User: The target is a bacterial DUF6881 domain-containing protein, possibly just one domain of it, and the binder is a nanobody. Where do they meet?

Target sequence: MEYIDVLWHHSFPDEPVRLVSELDAERNEVRKLEFFADGHVDFADADQCSGGTWLGQVPCPPLSEINEQHEFTGTTMEAVAFEELWRRFGPA

Starting nanobody: QLQLVESGGGLVQAGGSMRLSCAASGTIIPYSMGWHRQAPGKQRELVAKIYRRSTDYDDSVKGRFTISRDNTKNTVYLQMNSLKVEDTAVYYCAASGNAPSLWDYWGQGTQVTVSS

A model of the two together, with the target as the first chain:
């Protein structure tokens, strides 16, 4: 599993500002969190989702390709950090 | 996979209107969709894009073009009003499968010709 943390720099009121994803070996999203400017967080996994958030249906591009786009800043994150976010903001 | 099929292009007089459609067929709903155009001798340029709730436009088409999306039909539209001769181009539908805006899928294009 790989874990990525992508900041999305924009002025849209209704799009996420941070996207955090768990990726399998083929880079398919397995779990996802979307953070919004007003502080609410939506999630998605294989069984359920909140709000308008859903798992990507194609492999996620490498961080190097994401980072070529000026509106995104993506980094890897540790599995432990992802699990803490998921515990706080994922399904109850 | 995702397949994109454009329709609605053709010949129109300057000042006229035209609506392009892009039907996405396949098992996925794209995160974002957009229209690009390529005029003869020019590079392909982004015209309009749509995310889930937000749209963005090239300055040359603001106020004249409107992009919209129908997720129940997996279709994106480009309503083009007040058309000008400089809008003449091949218009391509494109889509991204994930939140990062990489245009992974492209249609074959539809010709739009604006006559004076």
């Amino acid at each position: 599993m790989e874990y990525i943390d992508v900041l999305w720099h924009h002025s849209f009121p209704d799009e996420p500002v941070r996207l955090v994803s768990e990726l399998d070996a083929e880079r398919n999203e397995v779990r996802k969190l979307e953070f919004f400017a007003d502080g609410h967080v939506d999630f998605a996994d294989a069984d359920q989702c909140s709000g308008g958030t859903w798992l990507g249906q194609v492999p996620c591009p490498p961080l190097s390709e994401i980072n070529e786009q000026h509106e995104f800043t993506g980094t890897t994150m540790e599995a432990v950090a992802f699990e803490e976010l998921w515990r706080r903001f994922g399904p109850a | 996979q995702l397949q994109l099929v454009e329709s609605g292009g053709g010949l129109v007089q300057a000042g006229g209107s035209m609506r392009l459609s892009c039907a996405a067929s396949g098992t996925i709903i794209p995160y974002s969709m957009g229209w690009h155009r390529q005029a003869p001798g020019k590079q392909r340029e982004l015209v309009a894009k749509i995310y889930r709730r937000s749209t963005d436009y090239d300055d040359s088409v603001k106020g004249r073009f409107t992009i919209s999306r129908d997720n129940t039909k997996n279709t994106v539209y480009l309503q083009m009003n007040s058309l000008k001769v400089e809008d003449t181009a091949v218009y391509y539908c494109a889509a991204s499968g994930n939140a990062p805006s990489l245009w992974d899928y492209w249609g074959q294009g539809t010709q739009v010709t604006v006559s004076s």

Reply: The site spans target strands and loops, mixing aromatic residues (Trp8, Phe12, Trp54), acids (Asp14, Glu15, Glu34) and the stretch from Gln57 to Phe72. All structures and binding outcomes here are computed, not measured. Numbering runs sequentially along each chain, without an antibody scheme. Each step is made on, and compared with, the best design so far, called the template.

User: What does p.Asn98Asp/p.Pro100Ser/p.Ser101Ala do in the binder's CDR3?

Reply: It is predicted to be severely damaging. In the template, Asn98 hydrogen-bonds to the backbone of target Val58, Pro100 grazes target Gln69 and Phe72, and the Ser101 backbone bonds to Gln69. The variant cannot be placed reliably, so the cause is unclear.

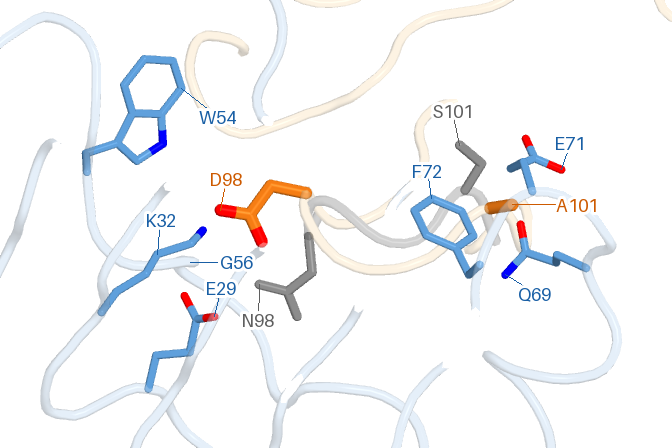
Substitutions p.Asn98Asp/p.Ser101Ala overlaid on the template pose near target Trp54 and Gln69, with old side chains gray, new ones orange and target residues blue. Only one of the repeated predictions is pictured each time, with dashes for its possible hydrogen bonds; only those that persist from model to model count as bonds in the text.

User: And p.Ile28Phe/p.Arg53Gly/p.Pro100Ser, one in each CDR?

Reply: The modelled interaction gets much weaker, with no dependable pose. Binder Ile28 normally rests against target Gln57, while Arg53 engages target Asp14 and Glu15. Glycine may loosen CDR2, but this step cannot separate the substitutions.

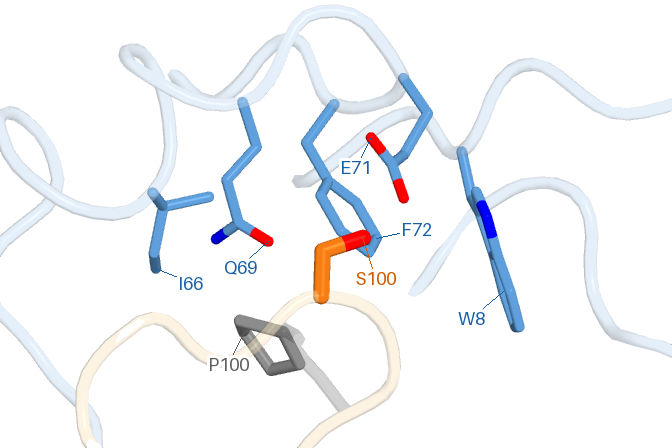
Substitution p.Pro100Ser overlaid on the template pose, with target Trp8, Ile66 and Phe72.

User: What about p.Ile28Leu/p.Tyr51Gly/p.Ser101Thr?

Reply: This is predicted to be harmful, and its placement is uncertain. Leucine and threonine are conservative changes, whereas glycine removes the CDR2 ring that lies against target Trp8 and Phe12. That loss is a plausible, unproven cause.

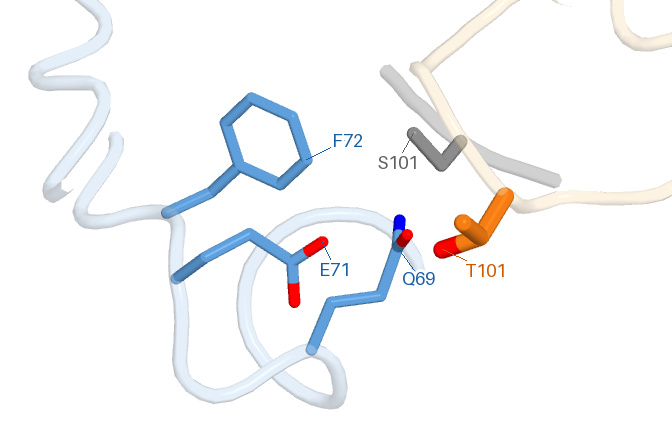
Substitution p.Ser101Thr overlaid on the template pose, with target Gln69, Glu71 and Phe72.

User: How does p.Ile29Arg/p.Arg53Gly/p.Pro100Ser fare?

Reply: It is predicted to be very damaging. The template's Ile29, in CDR1, bonds through its backbone to target Gln57, but the variant gives no trustworthy pose to compare. Its changes at 53 and 100 also appear in the second step, which casts suspicion on them.

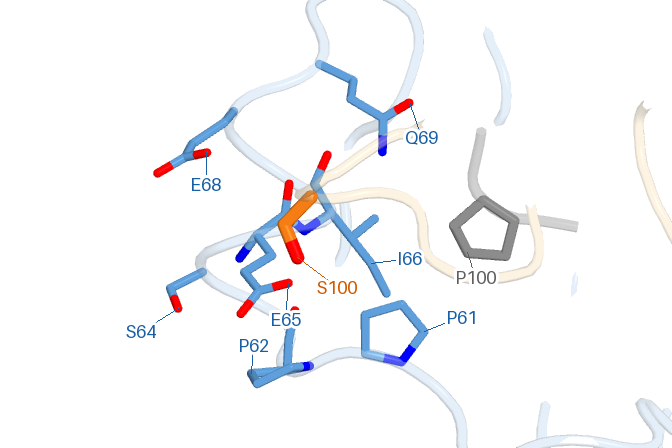
Substitution p.Pro100Ser overlaid on the template pose, with target Pro61, Ile66 and Gln69.

User: What follows from p.Thr27Asn in CDR1?

Reply: The modelled interaction gets weaker. Binder Thr27 only brushes target Gln57, and the variant's position is uncertain, so the contacts do not explain this.

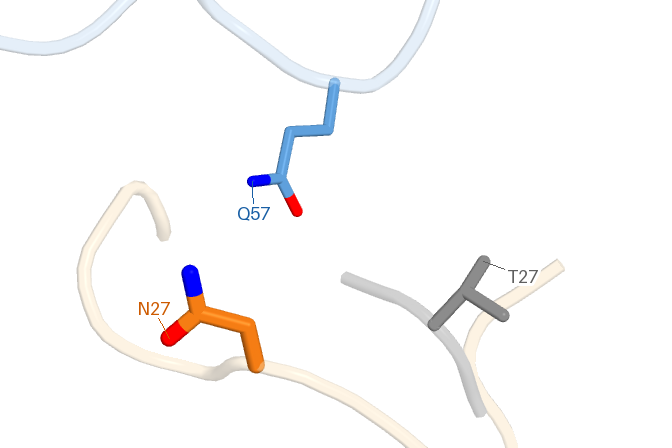
Substitution p.Thr27Asn overlaid on the template pose beside target Gln57.

User: And p.Ser54Gly in CDR2?

Reply: It is predicted to be tolerated, with little change, and is not kept. Serine's packing on target Phe12 and Glu15 goes, as does its side-chain hydrogen bond to Glu15. The backbone bond survives, and binder Arg52 gains a salt bridge to Glu15, which may compensate.

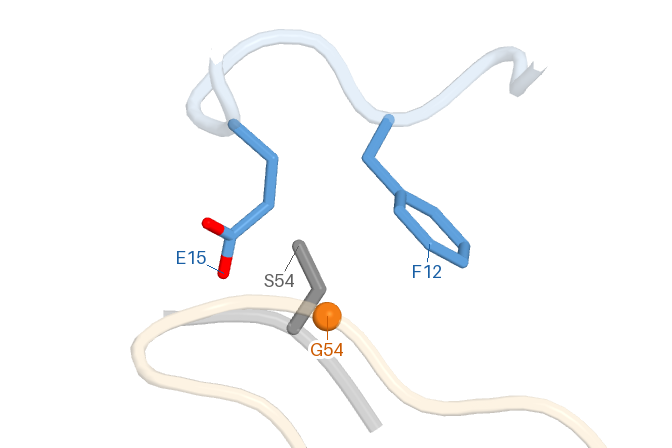
Substitution p.Ser54Gly with target Phe12 and Glu15.

User: What does p.Tyr51Asp/p.Arg52Thr/p.Leu102Ile do?

Reply: The modelled interaction gets far weaker, so the starting design remains the template. There, binder Arg52 forms a salt bridge with target Glu34 and leans on Trp54, while Leu102 in CDR3 meets target Pro61 and Glu65. No reliable pose emerges, but losing a ring and a positive charge while adding an acid probably suits this acidic patch poorly.

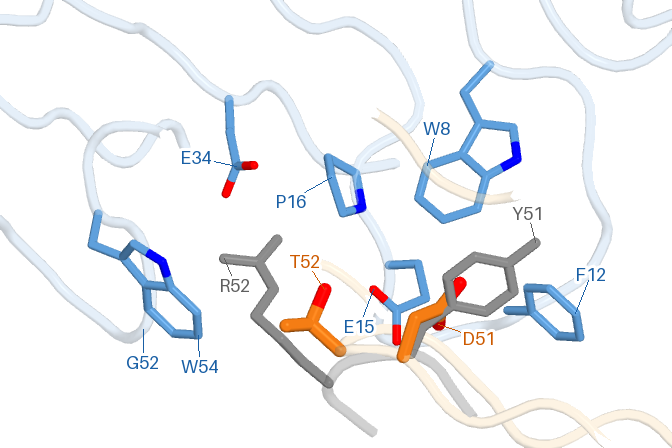
Substitutions p.Tyr51Asp/p.Arg52Thr overlaid on the template pose, with target Trp8, Phe12, Glu15 and Glu34.

User: What about p.Ala99Ile in CDR3?

Reply: It is predicted to be advantageous and becomes the template. Alanine hardly reaches target Leu19, whereas isoleucine nestles against target Cys60, Pro61, Ile66 and Phe72. The larger side chain appears to fill a hydrophobic hollow. Binder Tyr31, Asn98 and Leu102 gain packing too.

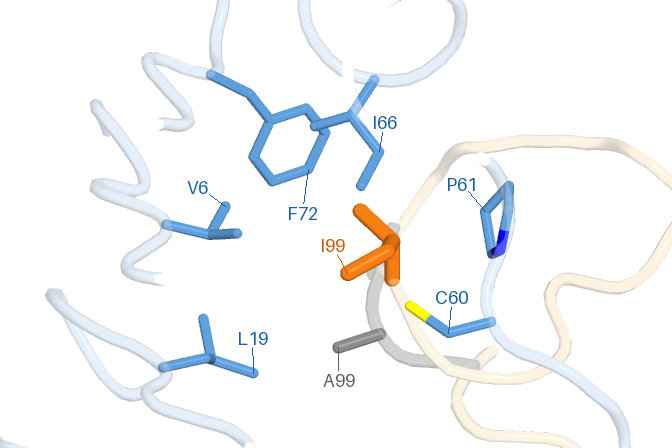
Substitution p.Ala99Ile with target Cys60, Pro61, Ile66 and Phe72.

User: And p.Ile99Lys/p.Pro100Leu/p.Leu102Asn?

Reply: Together they are predicted to be harmful. The pose shifts: Lys99 pairs with target Glu15 and Glu34, Leu100 takes over the hollow, and Asn102 has no lasting contact. Binder Ile28 and Ile29 lose their hold on target Gln57. The new salt bridges apparently fail to offset the losses.

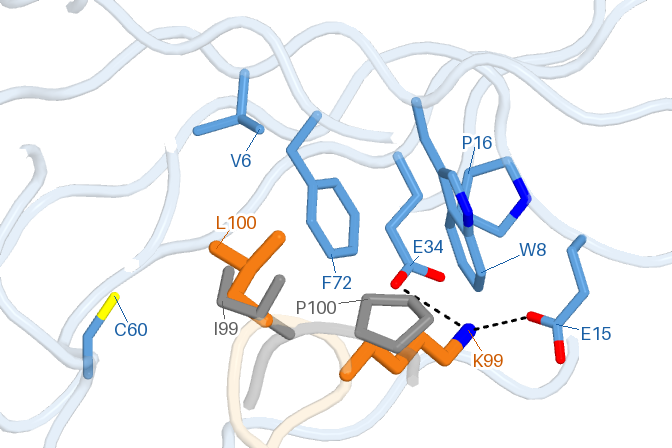
Substitutions p.Ile99Lys/p.Pro100Leu with target Val6, Glu15, Glu34 and Phe72.

User: How does p.Ser101Arg fare?

Reply: The modelled interaction gets weaker. Serine only skims target Glu71, while arginine forms a salt bridge with it and touches Phe72. However, binder Ile29 and Tyr31 lose packing on target Trp54 and Leu19, and Asn98 loses a hydrogen bond. The local gain seems to cost fit elsewhere.

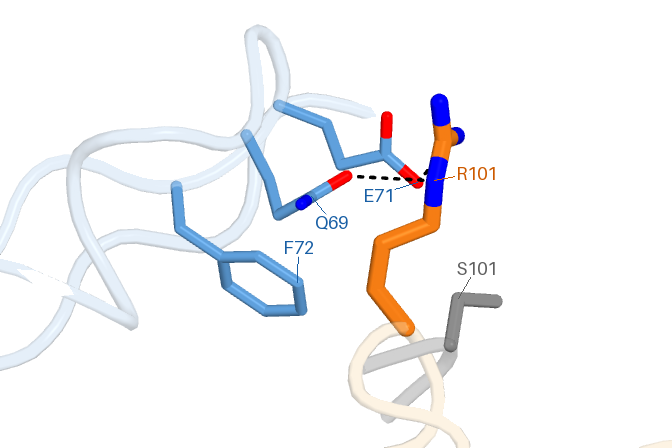
Substitution p.Ser101Arg with target Gln69, Glu71 and Phe72.

User: What follows from p.Arg53Ala?

Reply: It is predicted to be highly damaging, leaving no credible pose. In this template, Arg53 holds target Glu15 through its backbone, which alanine could also do, so that contact does not explain the drop. Together with the glycine variants, it suggests that a substantial side chain matters here.

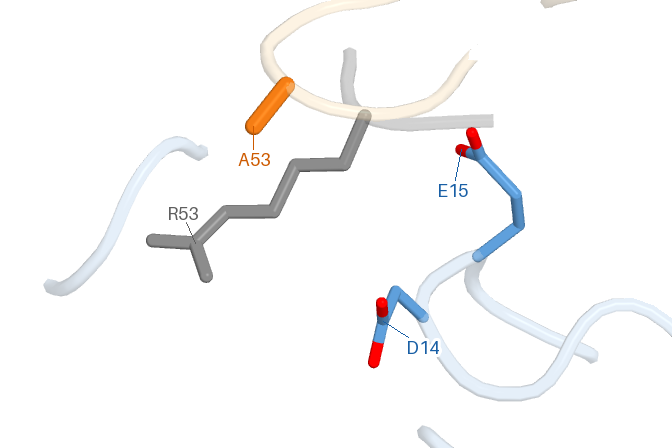
Substitution p.Arg53Ala with target Asp14 and Glu15.

User: And p.Tyr31Thr in CDR1?

Reply: This substitution is predicted to be harmful. Tyrosine contacts target Leu19 and hydrogen-bonds to Glu34, while threonine, probably too short, keeps no steady contact. Binder Arg53 and Ser54 also lose their backbone bonds to target Glu15.

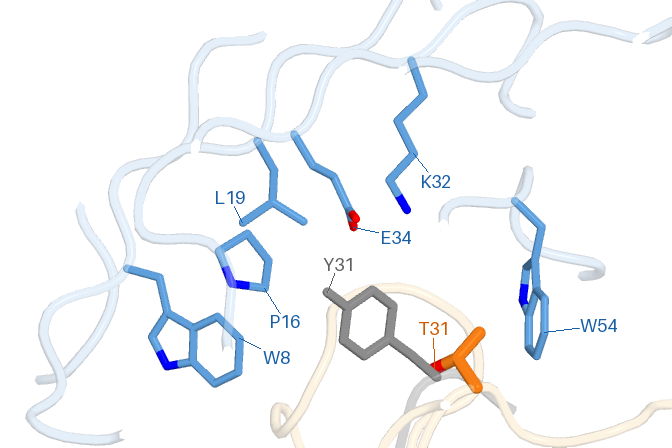
Substitution p.Tyr31Thr with target Leu19, Glu34 and Trp54.

User: What does p.Ile28Phe/p.Asp56Ile/p.Pro100Ser do?

Reply: It is predicted to be harmless but no better, so the template stays. Phe28 retains packing on target Gln57 and Val58, as does Ile56, in CDR2, on Phe12. Ser100 meets target Ile66 and Phe72 and bonds through its backbone to Gln69, while CDR1 loses some contacts. Serine at 100 is therefore acceptable in at least this setting.

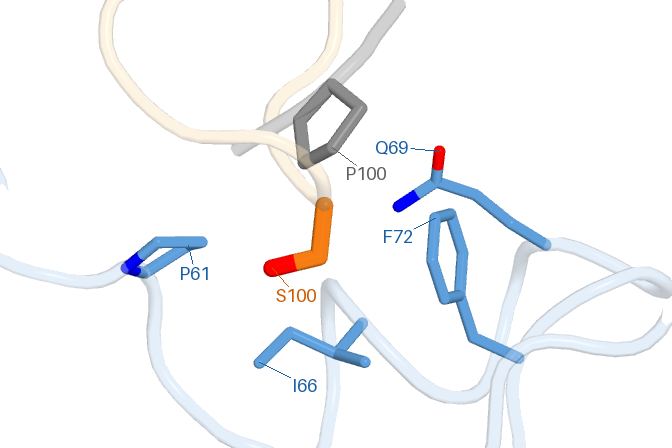
Substitution p.Pro100Ser with target Ile66, Gln69 and Phe72, the old binder overlaid on the new pose.

User: What about p.Pro100Val?

Reply: The modelled interaction gets stronger, and valine joins the template. Proline lies against target Trp8 and Phe72; valine reaches Pro61, Ile66 and Phe72 and makes a backbone hydrogen bond to Gln69. Unlike proline, it has a backbone NH to donate. Serine also bonds there, so hydrophobic fit probably contributes. Binder Gly97 gains a backbone bond to target Gln57, and Tyr31 trades target Leu19 and Glu34 for Trp54 and Lys32.

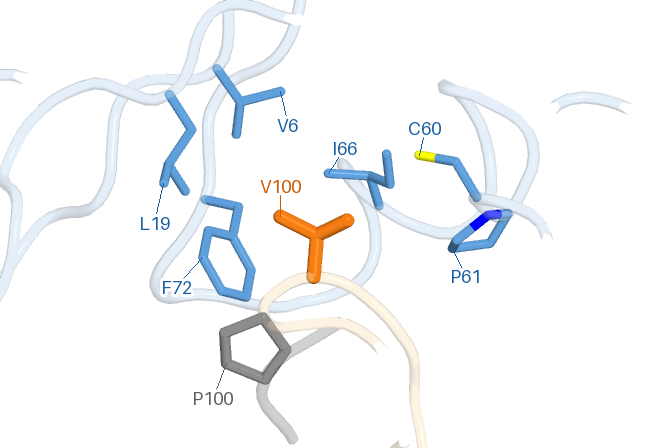
Substitution p.Pro100Val with target Pro61, Ile66 and Phe72, the old binder overlaid on the new pose.

User: And p.Ile29Arg/p.Tyr31Met/p.Arg53Tyr?

Reply: The combination is predicted to be helpful and is carried forward. Where isoleucine makes only glancing contact, Arg29 lies against target Trp54 and bonds through its backbone to Gln57. Met31 keeps the Trp54 packing without tyrosine's hydrogen bonds. Tyr53 covers target Asp14 and Glu15, losing a bond to the former but keeping the backbone bond to the latter. Bulk may thus matter more than charge at 53, though no single substitution can take the credit.

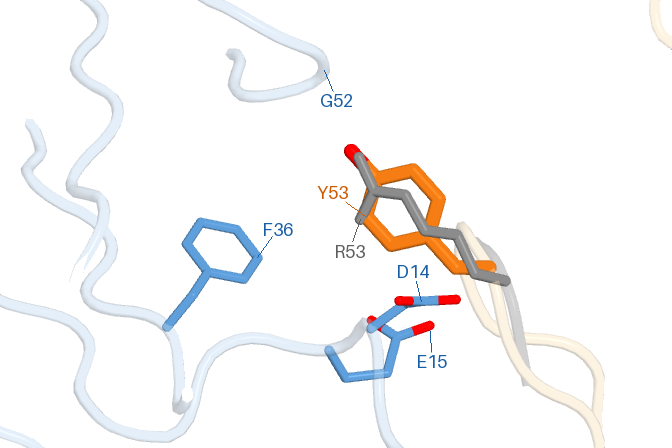
Substitution p.Arg53Tyr with target Asp14, Glu15 and Phe36.

User: How does p.Val100Ile fare?

Reply: It is predicted to be tolerated, with no clear gain, so valine stays. Isoleucine keeps the contacts with target Ile66, Phe72 and Gln69 and exchanges Pro61 for Val6. The hollow seems to accept either branched side chain.

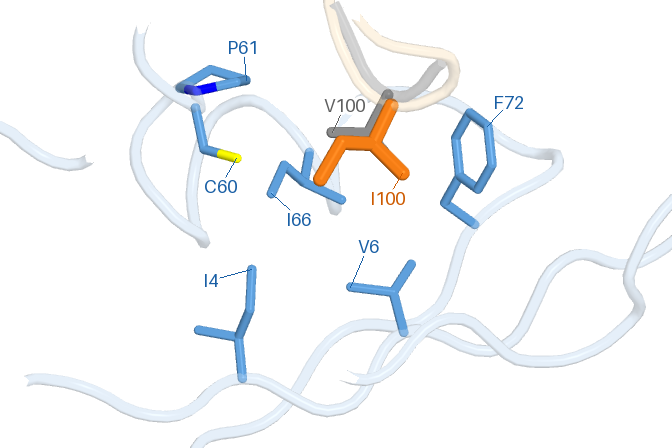
Substitution p.Val100Ile with target Val6, Ile66 and Phe72.

User: What does p.Arg29Tyr/p.Met31Glu/p.Ser101Phe do?

Reply: The modelled interaction gets much weaker, and the template is unchanged. Phe101 gains packing on target Pro61, but Tyr29 and Glu31 largely let go of Trp54. Binder Arg52 loses its bond to target Gly52 and sits near the like-charged Lys32. Lost tryptophan packing and repulsion may both contribute.

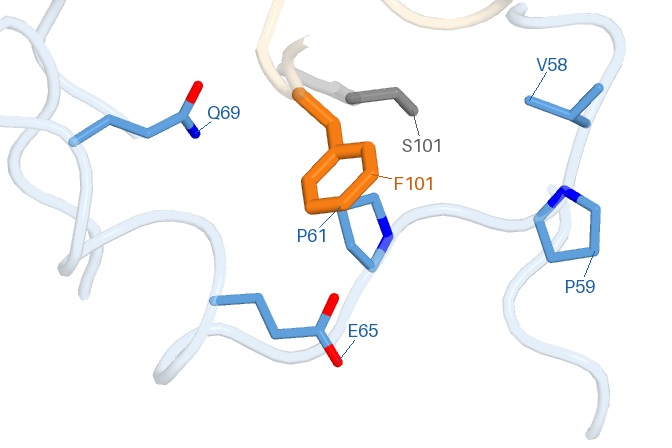
Substitution p.Ser101Phe with target Val58, Pro61 and Gln69.

User: Which design is best overall?

Reply: It is p.Ile29Arg/p.Tyr31Met/p.Arg53Tyr/p.Ala99Ile/p.Pro100Val, with a confidently predicted interface and a modelled interaction far stronger than at the start.

Final nanobody: QLQLVESGGGLVQAGGSMRLSCAASGTIRPMSMGWHRQAPGKQRELVAKIYRYSTDYDDSVKGRFTISRDNTKNTVYLQMNSLKVEDTAVYYCAASGNIVSLWDYWGQGTQVTVSS

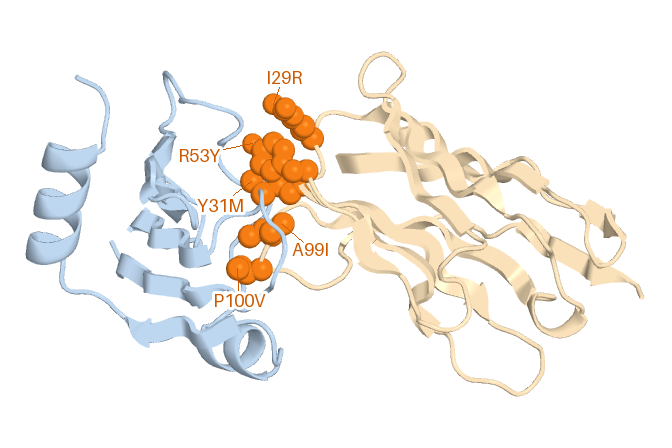
The whole final complex, with the target pale blue, the binder pale orange and side chains that differ from the start as orange spheres.

User: What does this target want from a binder?

Reply: The predictions most clearly favor branched hydrophobic side chains at binder 99 and 100, each supported by a single substitution. In the final model, Ile99 meets target Trp8 and Leu19, while Val100 meets Pro61, Ile66 and Phe72.

In CDR2, they favor a large residue at 53 and backbone bonds to target Glu15. Evidence from combined substitutions also supports keeping Tyr51 against target Trp8 and Phe12, Arg52 paired with target Glu34, and long side chains such as arginine at 29 and methionine at 31 against target Trp54.

They disfavor very small residues at 53, threonine at 31, asparagine at 27, arginine at 101, and the combinations that put acids at 31, 51 or 98. A new salt bridge that comes at the expense of existing packing appears to be a poor trade.